A phenylalanine stands out from a helix of the target, coenzyme F420:L-glutamate ligase from Clostridium, and the third helix of a 64-residue minibinder gathers around its ring. All structures and outcomes here are computed, not measured at the bench.

Target sequence: MVNWIVIENTEEVQRISEKVALKLEKIGPVMFSVGRFINKNVRKMLSAYTEICKGMQKEFAGHVAAGKERRDTIFFNAPHLVIAYADTRNMVAHDACITALTHLELAAHSYGIGTCWSGVLGVYSNLTPSFAKELGIPKNNEIVGALMIGYPDVEYRSIPMREKPRVIWK

Starting binder: MSKEEKFINALMKYPRKVIDDTEPTPEELEEIKQDIFENLKEVQPNMSDEEAIEFVKEFFALFQ

That phenylalanine is target Phe37. The binder's first helix runs along the neighbouring nonpolar surface, from target Met45 and Leu46 to the region of Asn126 through Ser130. Each variant makes substitutions in the binder, working from the best design so far, and they carry forward only where stated.

## Variant 1

Does p.Phe55Val make this binder stickier to the target?

Prediction: Yes, it is modelled as stickier. In helix 3, Phe55 lies against target Phe37, Asn41 and Val42, and the smaller valine gives up Val42. Binder Val43 also leaves target Met45, but binder Leu11 reaches Phe37, Leu62 reaches Ser33, and Glu58 forms a salt bridge with Lys40. Less bulk may let these neighbours settle closer. Val55 carries forward.

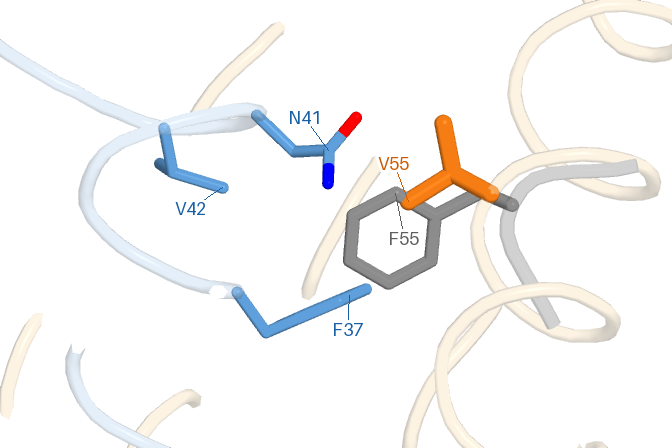
Close-up of p.Phe55Val, with the old side chain gray, the new one orange, and target Phe37, Asn41 and Val42 blue. These views use one predicted model apiece and draw its polar contacts as dashes; only those that persist from model to model count as bonds in the text.

## Variant 2

Suppose someone swaps in p.Glu4Tyr/p.Ile19Leu/p.Leu40Ile. Is that an upgrade for binding?

Prediction: No, a large downgrade is expected, and the binder sits differently. Its residue 4 trades target Met45 and Leu46 for a graze of Ile52, residue 19 leaves Lys23, Ile27, Val30 and Leu127 for Phe37, and residue 40 meets Pro29. Both ends of helix 1 lose their partners, though no single substitution can be blamed.

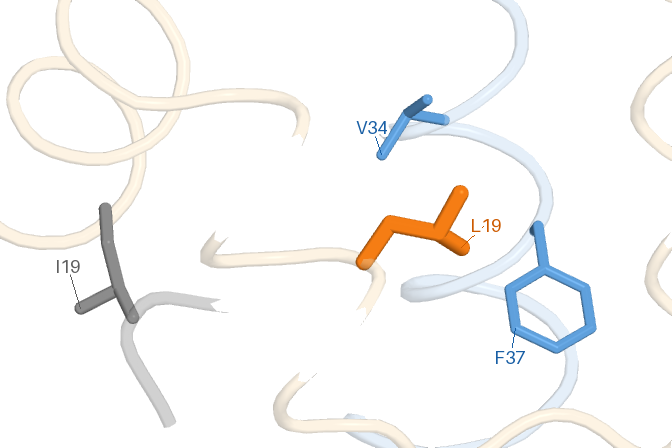
View of p.Ile19Leu with target Val34 and Phe37, the old binder overlaid on the variant's pose.

## Variant 3

After p.Lys17Tyr/p.Thr22Tyr/p.Phe59Tyr, does the binder attach better than before?

Prediction: No, it is expected to attach far less well. Binder Lys17 and Thr22 have no lasting partners to lose, while Phe59 rests on target Phe37. The variant cannot be placed reliably, so contacts do not explain the drop.

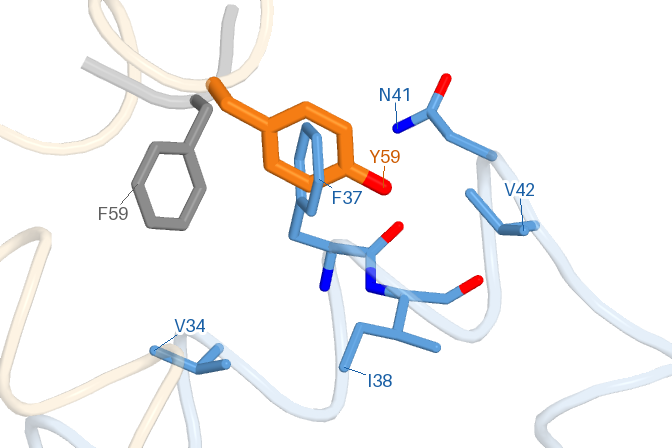
View of p.Phe59Tyr on the earlier pose, with target Val34, Phe37, Ile38, Asn41 and Val42.

## Variant 4

Does p.Met12Val make the binder stickier?

Prediction: No, it is computed to be much less sticky. Met12 reaches from helix 1 to target Met31, whereas valine holds no steady contact, probably because it is too short. Binder Ile8 gains target Ile38, but Glu4 loses Met45, Ile19 loses Leu127, and Glu58 loses Phe37.

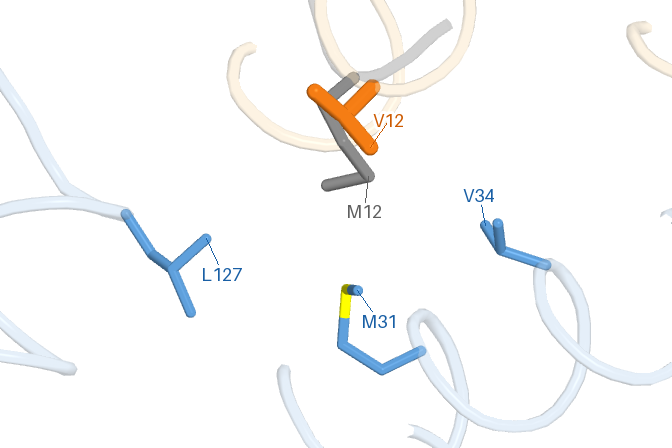
Close-up of p.Met12Val with target Met31, Val34 and Leu127.

## Variant 5

Would swapping in p.Gln44Ala/p.Phe59Ile/p.Leu62Phe be an upgrade?

Prediction: No, binding is expected to fall steeply, and no dependable complex emerges. Beforehand, binder Gln44 touches target Val42, Phe59 touches Phe37, and Leu62 touches both Ser33 and Phe37. Reshaping the side chains around that ring may spoil the fit, although the loop substitution could also contribute.

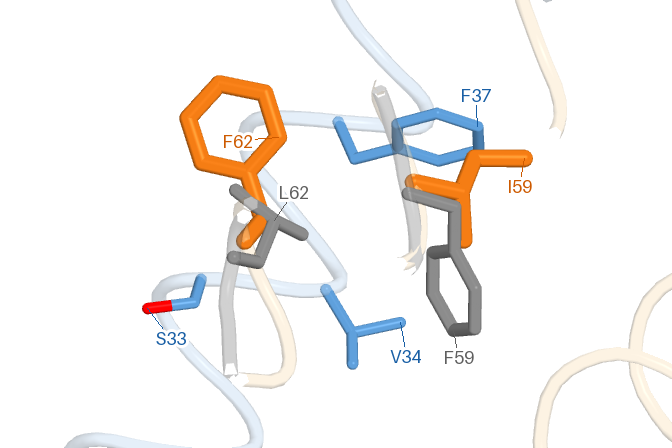
View of p.Phe59Ile/p.Leu62Phe on the earlier pose, with target Ser33, Val34 and Phe37.

## Variant 6

Could you say whether the binder attaches better after p.Leu40Trp?

Prediction: No, modelled attachment is far poorer, and the binder's position is uncertain. Leu40, in helix 2, only brushes target Val42, so little direct contact is at stake. The bulky indole may instead crowd the interface or the binder's own helices.

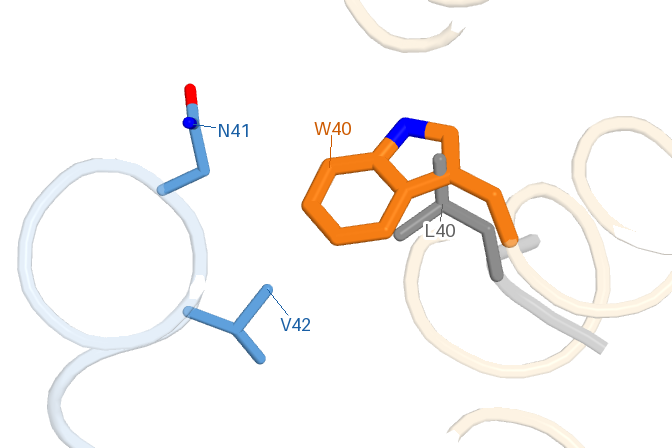
Close-up of p.Leu40Trp with target Asn41 and Val42.

## Variant 7

Is the binder stickier with p.Arg16Tyr?

Prediction: No, it is predicted to be far less sticky, with no trustworthy placement. Arg16, in helix 1, hydrogen-bonds to both the backbone and side chain of target Asn126 and leans on Leu127. A rigid tyrosine probably cannot reproduce arginine's flexible reach and multiple hydrogen-bond donors.

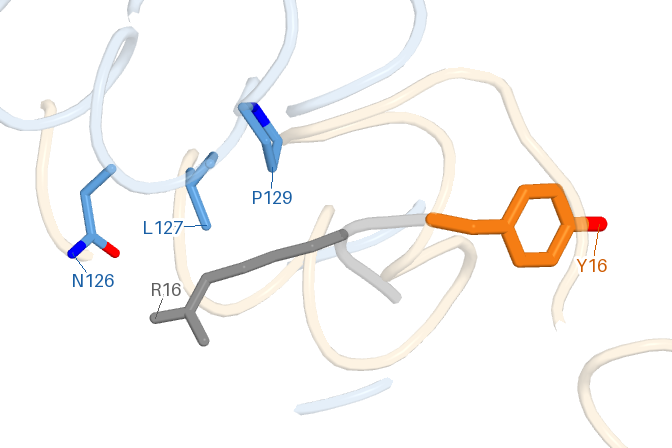
View of p.Arg16Tyr on the earlier pose, with target Asn126, Leu127 and Pro129.

## Variant 8

Suppose the binder takes p.Ile19Val/p.Gln44Val/p.Leu62Tyr. Is that an upgrade?

Prediction: No, it is a severe computed downgrade that leaves the pose unresolved. Binder Ile19 fits among target Lys23, Ile27, Val30 and Leu127, a space valine may underfill. Binder Gln44, beside target Val42, loses its amide, and Leu62 gives way to a larger ring beside Ser33 and Phe37. These effects cannot be separated.

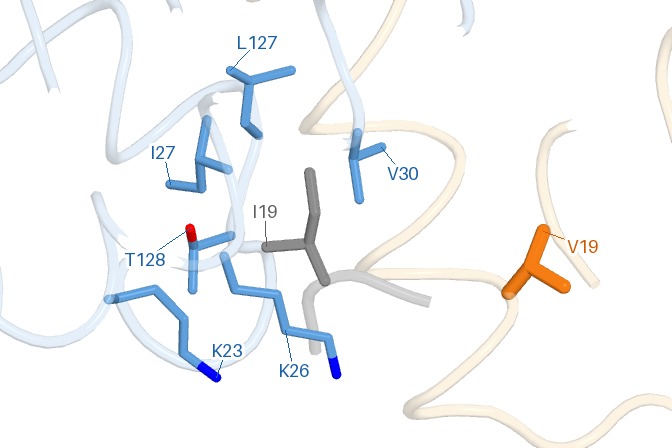
View of p.Ile19Val on the earlier pose, with target residues including Lys23, Ile27, Val30 and Leu127.

## Variant 9

Does the binder attach better after p.Ile8Trp?

Prediction: Yes, it is expected to attach better. In the best design so far, Ile8 of helix 1 rests only on target Tyr49. Tryptophan keeps that partner and adds Met31, Ile38 and Cys53. Its broad ring appears to fill a nonpolar hollow, outweighing the lost contact between binder Gln44 and target Val42. Trp8 carries forward with Val55.

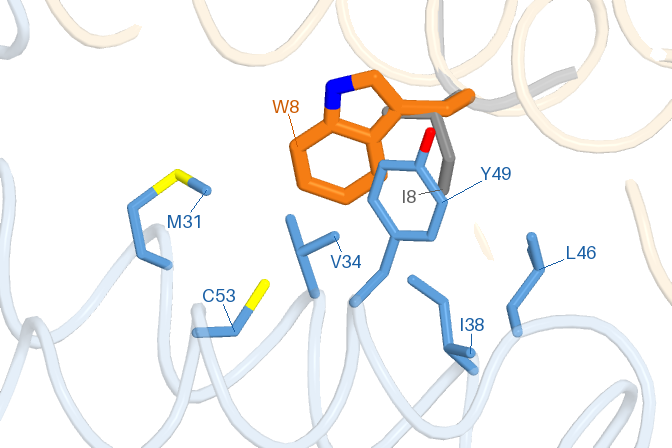
Close-up of p.Ile8Trp with target Met31, Val34, Ile38, Leu46, Tyr49 and Cys53.

## Variant 10

Does p.Val18Ala/p.Gln44Glu/p.Phe59Tyr make the binder stickier?

Prediction: No, it is modelled as much less sticky. Binder residue 44 shifts its hydrogen bond from the target backbone at Asn41 to Arg43 and touches Val42, while Tyr59 adds Val34 to Phe37. In helix 1, however, residue 18 loses its backbone hydrogen bond to target Lys26, Pro15 loses Val34, and Ile19 loses Val30 and Leu127. That loosening plausibly outweighs the gains.

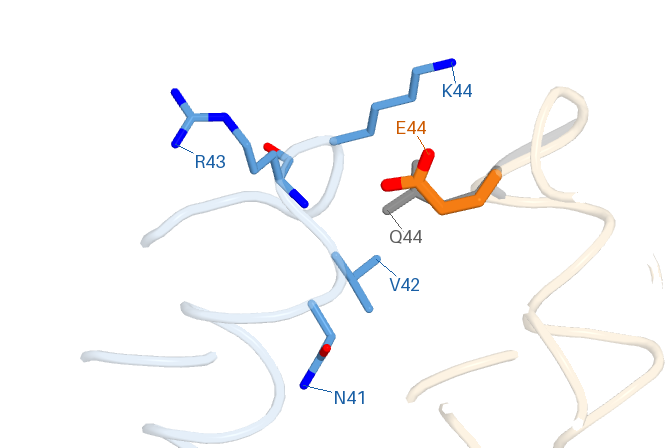
Close-up of p.Gln44Glu with target Asn41, Val42, Arg43 and Lys44.

## Variant 11

Suppose someone swaps in p.Phe59Tyr alone. Is that an upgrade?

Prediction: No, predicted binding is more of a wash. Either ring lies against target Phe37. Binder Phe63 gains target Val34, while binder Glu58 loses a hydrogen bond to Asn41. Phe59 stays, but the tolerated hydroxyl suggests that variants 3 and 10 suffer from their other substitutions or from the combination.

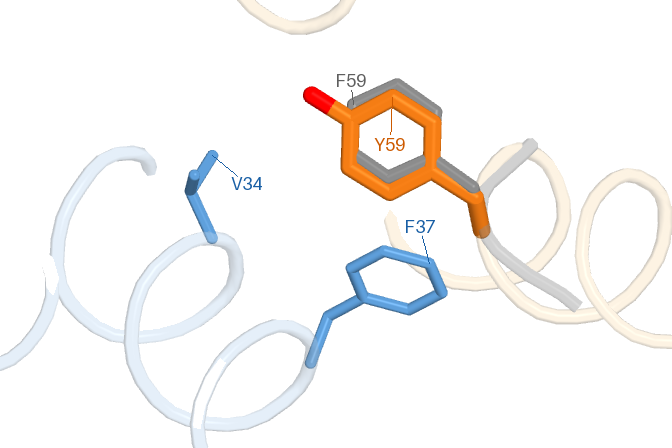
Close-up of p.Phe59Tyr with target Val34 and Phe37.

## Variant 12

After p.Phe7His/p.Leu62Gln/p.Phe63Asn, does the binder attach better?

Prediction: No, it is computed to attach far less well, without a settled pose. Binder Phe7 covers target Val42 and Leu46, Leu62 meets Ser33 and Phe37, and Phe63 skims Val30 and Val34. All become more polar, and likely shed water less readily against this mostly greasy surface.

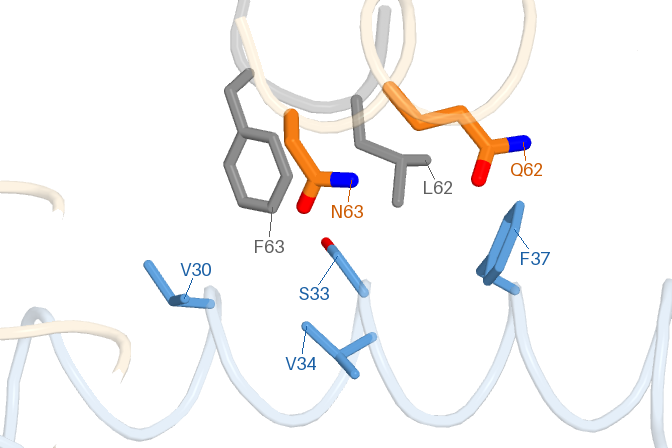
View of p.Leu62Gln/p.Phe63Asn on the earlier pose, with target Val30, Ser33, Val34 and Phe37.

## Variant 13

Does p.Asp20Tyr give a stickier binder?

Prediction: No, a far less sticky one is expected. Asp20, at the end of helix 1, nestles against target Thr128, Pro129 and Ser130, hydrogen-bonding to the serine's backbone and side chain. Tyrosine finds no stable partner, and the binder changes pose. This spot seems to suit a compact hydrogen-bond acceptor.

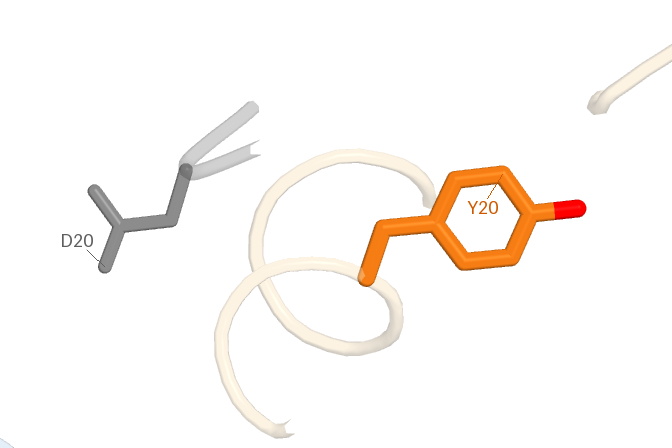
View of p.Asp20Tyr, the old binder overlaid on the variant's pose, with no target residue drawn.

## Variant 14

Would p.Glu5Arg be an upgrade for binding?

Prediction: No, it is a large predicted downgrade, with an altered pose. Glu5, in helix 1, only grazes target Tyr49, and arginine keeps no regular contact. Reversing the charge may disturb local electrostatics, but the contacts alone do not account for the result.

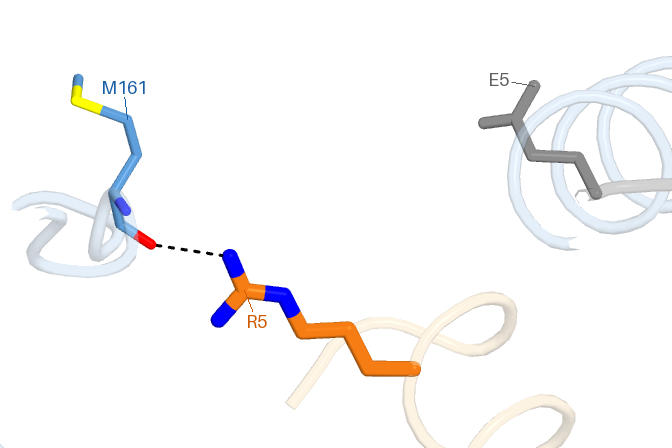
View of p.Glu5Arg with target Met161, the old binder overlaid on the variant's pose.

## Variant 15

Could you say whether p.Glu4Leu/p.Glu58Ser/p.Phe59Val helps the binder attach?

Prediction: No, expected attachment is much weaker, and no reliable arrangement is found. Binder Glu4 originally lies on target Met45 and Leu46. Serine cannot keep the salt bridge from binder Glu58 to target Lys40 and may miss its hydrogen bond to Asn41, while Val59 offers Phe37 less surface. Any of these changes could contribute.

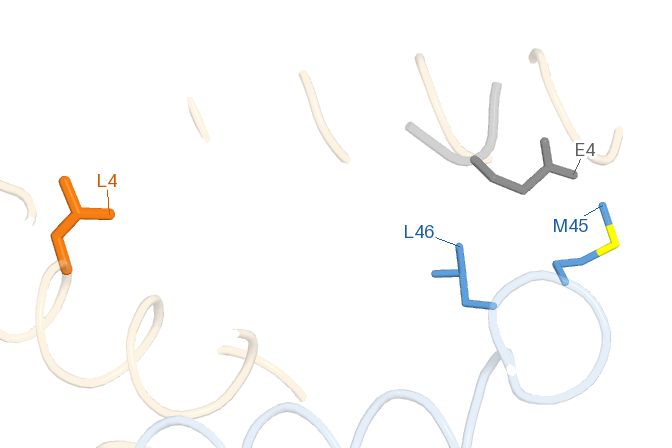
View of p.Glu4Leu on the earlier pose, with target Met45 and Leu46.

## Variant 16

Does p.Met12Ile/p.Asp35Glu/p.Phe59Tyr make the binder stickier?

Prediction: Yes, it is computed to be stickier. Binder Ile12 keeps target Met31 and adds Leu127, residue 35 in helix 2 has no steady partner either way, and Tyr59 stays on Phe37. Binder Phe63 gains target Val34, while Leu11 loses Phe37 and Glu58 loses its bond to Asn41. Isoleucine, a carbon longer than the valine of variant 4, is a plausible contributor, but is never tested alone. All three substitutions carry forward.

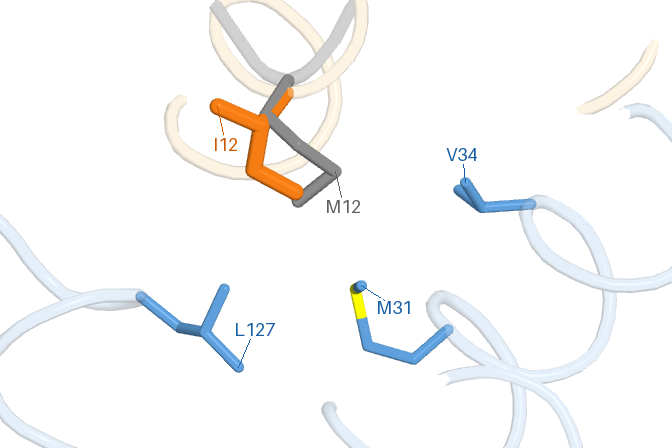
Close-up of p.Met12Ile with target Met31, Val34 and Leu127.

## Variant 17

Suppose someone swaps in p.Val55Gln. Is that an upgrade?

Prediction: No, modelled binding drops sharply. Glutamine keeps target Asn41 but loses Phe37, its polar amide presumably a poorer match for the ring. Binder Leu11 regains Phe37, yet Glu4 leaves target Met45, Asp21 loses its salt bridge to Lys23, and Glu58 no longer packs against Lys40.

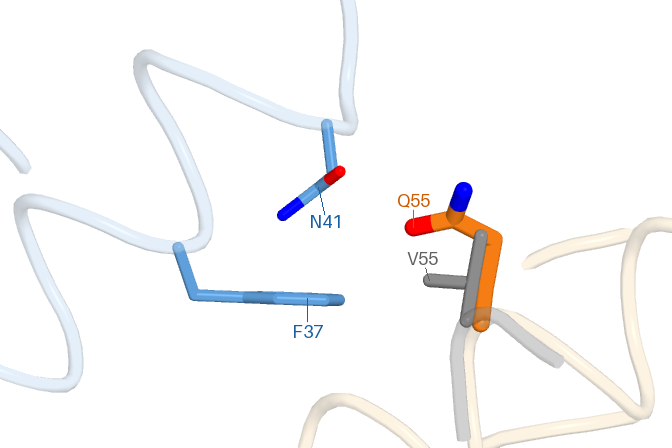
Close-up of p.Val55Gln with target Phe37 and Asn41.

## Variant 18

Does the binder attach better with p.Phe7Leu/p.Trp8Ala/p.Val18Ala?

Prediction: No, it is expected to attach far less well and cannot be positioned with confidence. Alanine removes the binder ring spanning target Met31, Ile38, Tyr49 and Cys53, a likely cost. Side chains also shrink at binder position 7, over target Val42 and Leu46, and at 18, whose backbone bonds to Lys26, so the blame may be shared.

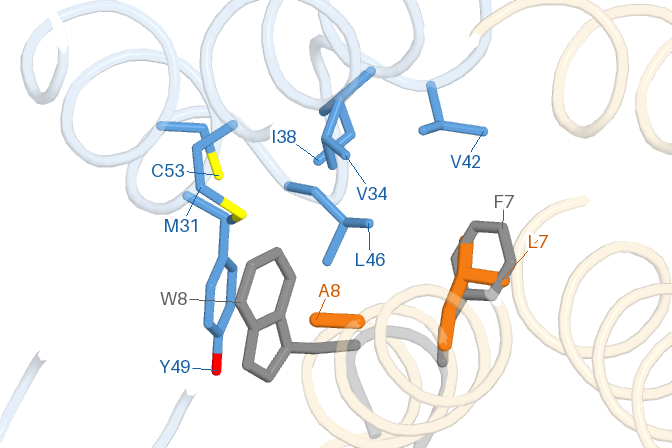
View of p.Phe7Leu/p.Trp8Ala on the earlier pose, with target residues including Met31, Ile38, Val42, Leu46 and Tyr49.

## Variant 19

Is the binder stickier after p.Glu4Asp/p.Trp8Ala/p.Asp21Lys?

Prediction: No, it is modelled as far less sticky, with its placement in doubt. The tryptophan goes again, and binder residue 4 shortens beside target Met45 and Leu46. Binder Asp21, a loop residue salt-bridged to target Lys23 and Lys26, becomes a lysine that probably repels them. The individual costs are unknown.

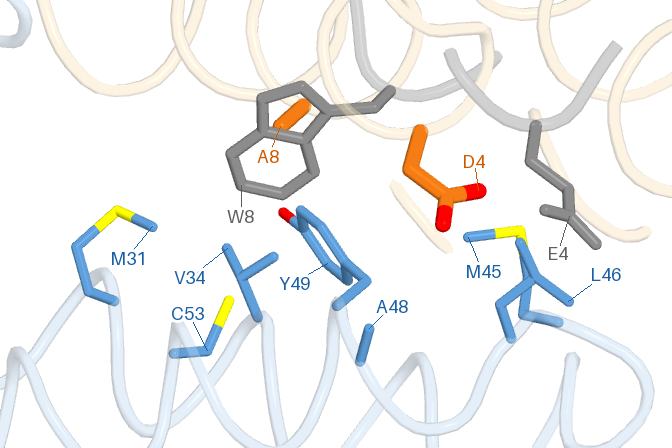
Close-up of p.Glu4Asp/p.Trp8Ala with target residues including Met31, Met45, Leu46, Tyr49 and Cys53.

## What the target wants

The best design overall is variant 16, which carries p.Ile8Trp/p.Met12Ile/p.Asp35Glu/p.Phe55Val/p.Phe59Tyr and is predicted to bind far better than the start.

Final binder: MSKEEKFWNALIKYPRKVIDDTEPTPEELEEIKQEIFENLKEVQPNMSDEEAIEVVKEYFALFQ

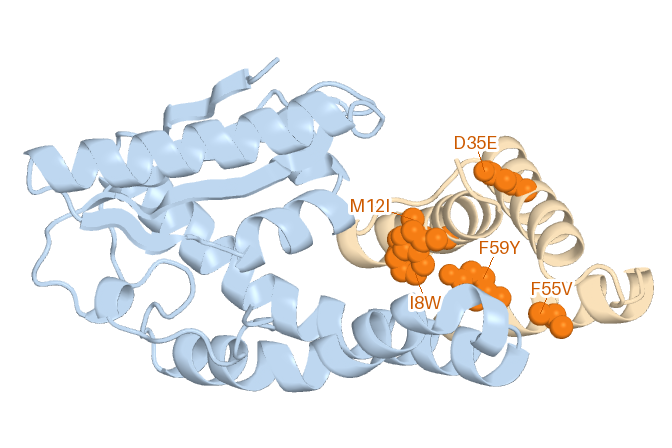
The whole final complex, with the target pale blue, the binder pale orange, and side chains that differ from the start as orange spheres.

The predictions favor a nonpolar face on binder helix 1: tryptophan at 8 among target Met31, Ile38, Tyr49 and Cys53, and a side chain at 12 long enough to reach Met31. Binder Phe7 and Ile19 extend this face, although they are only changed alongside other residues.

Around target Phe37, they favor a compact nonpolar valine at binder position 55, accept phenylalanine or tyrosine at 59, and retain Leu62. Polar contacts border these patches: binder Arg16 with target Asn126, Asp20 with Ser130, Asp21 with Lys23 and Lys26, and Glu58 with Lys40.

Single substitutions argue against tyrosine at binder positions 16 or 20, valine at 12 and glutamine at 55. Combined ones suggest avoiding polar groups on the nonpolar face and keeping the acids opposite the target's lysines. Even positions with little target contact need care, since arginine at 5 and tryptophan at 40 are each predicted to weaken binding greatly.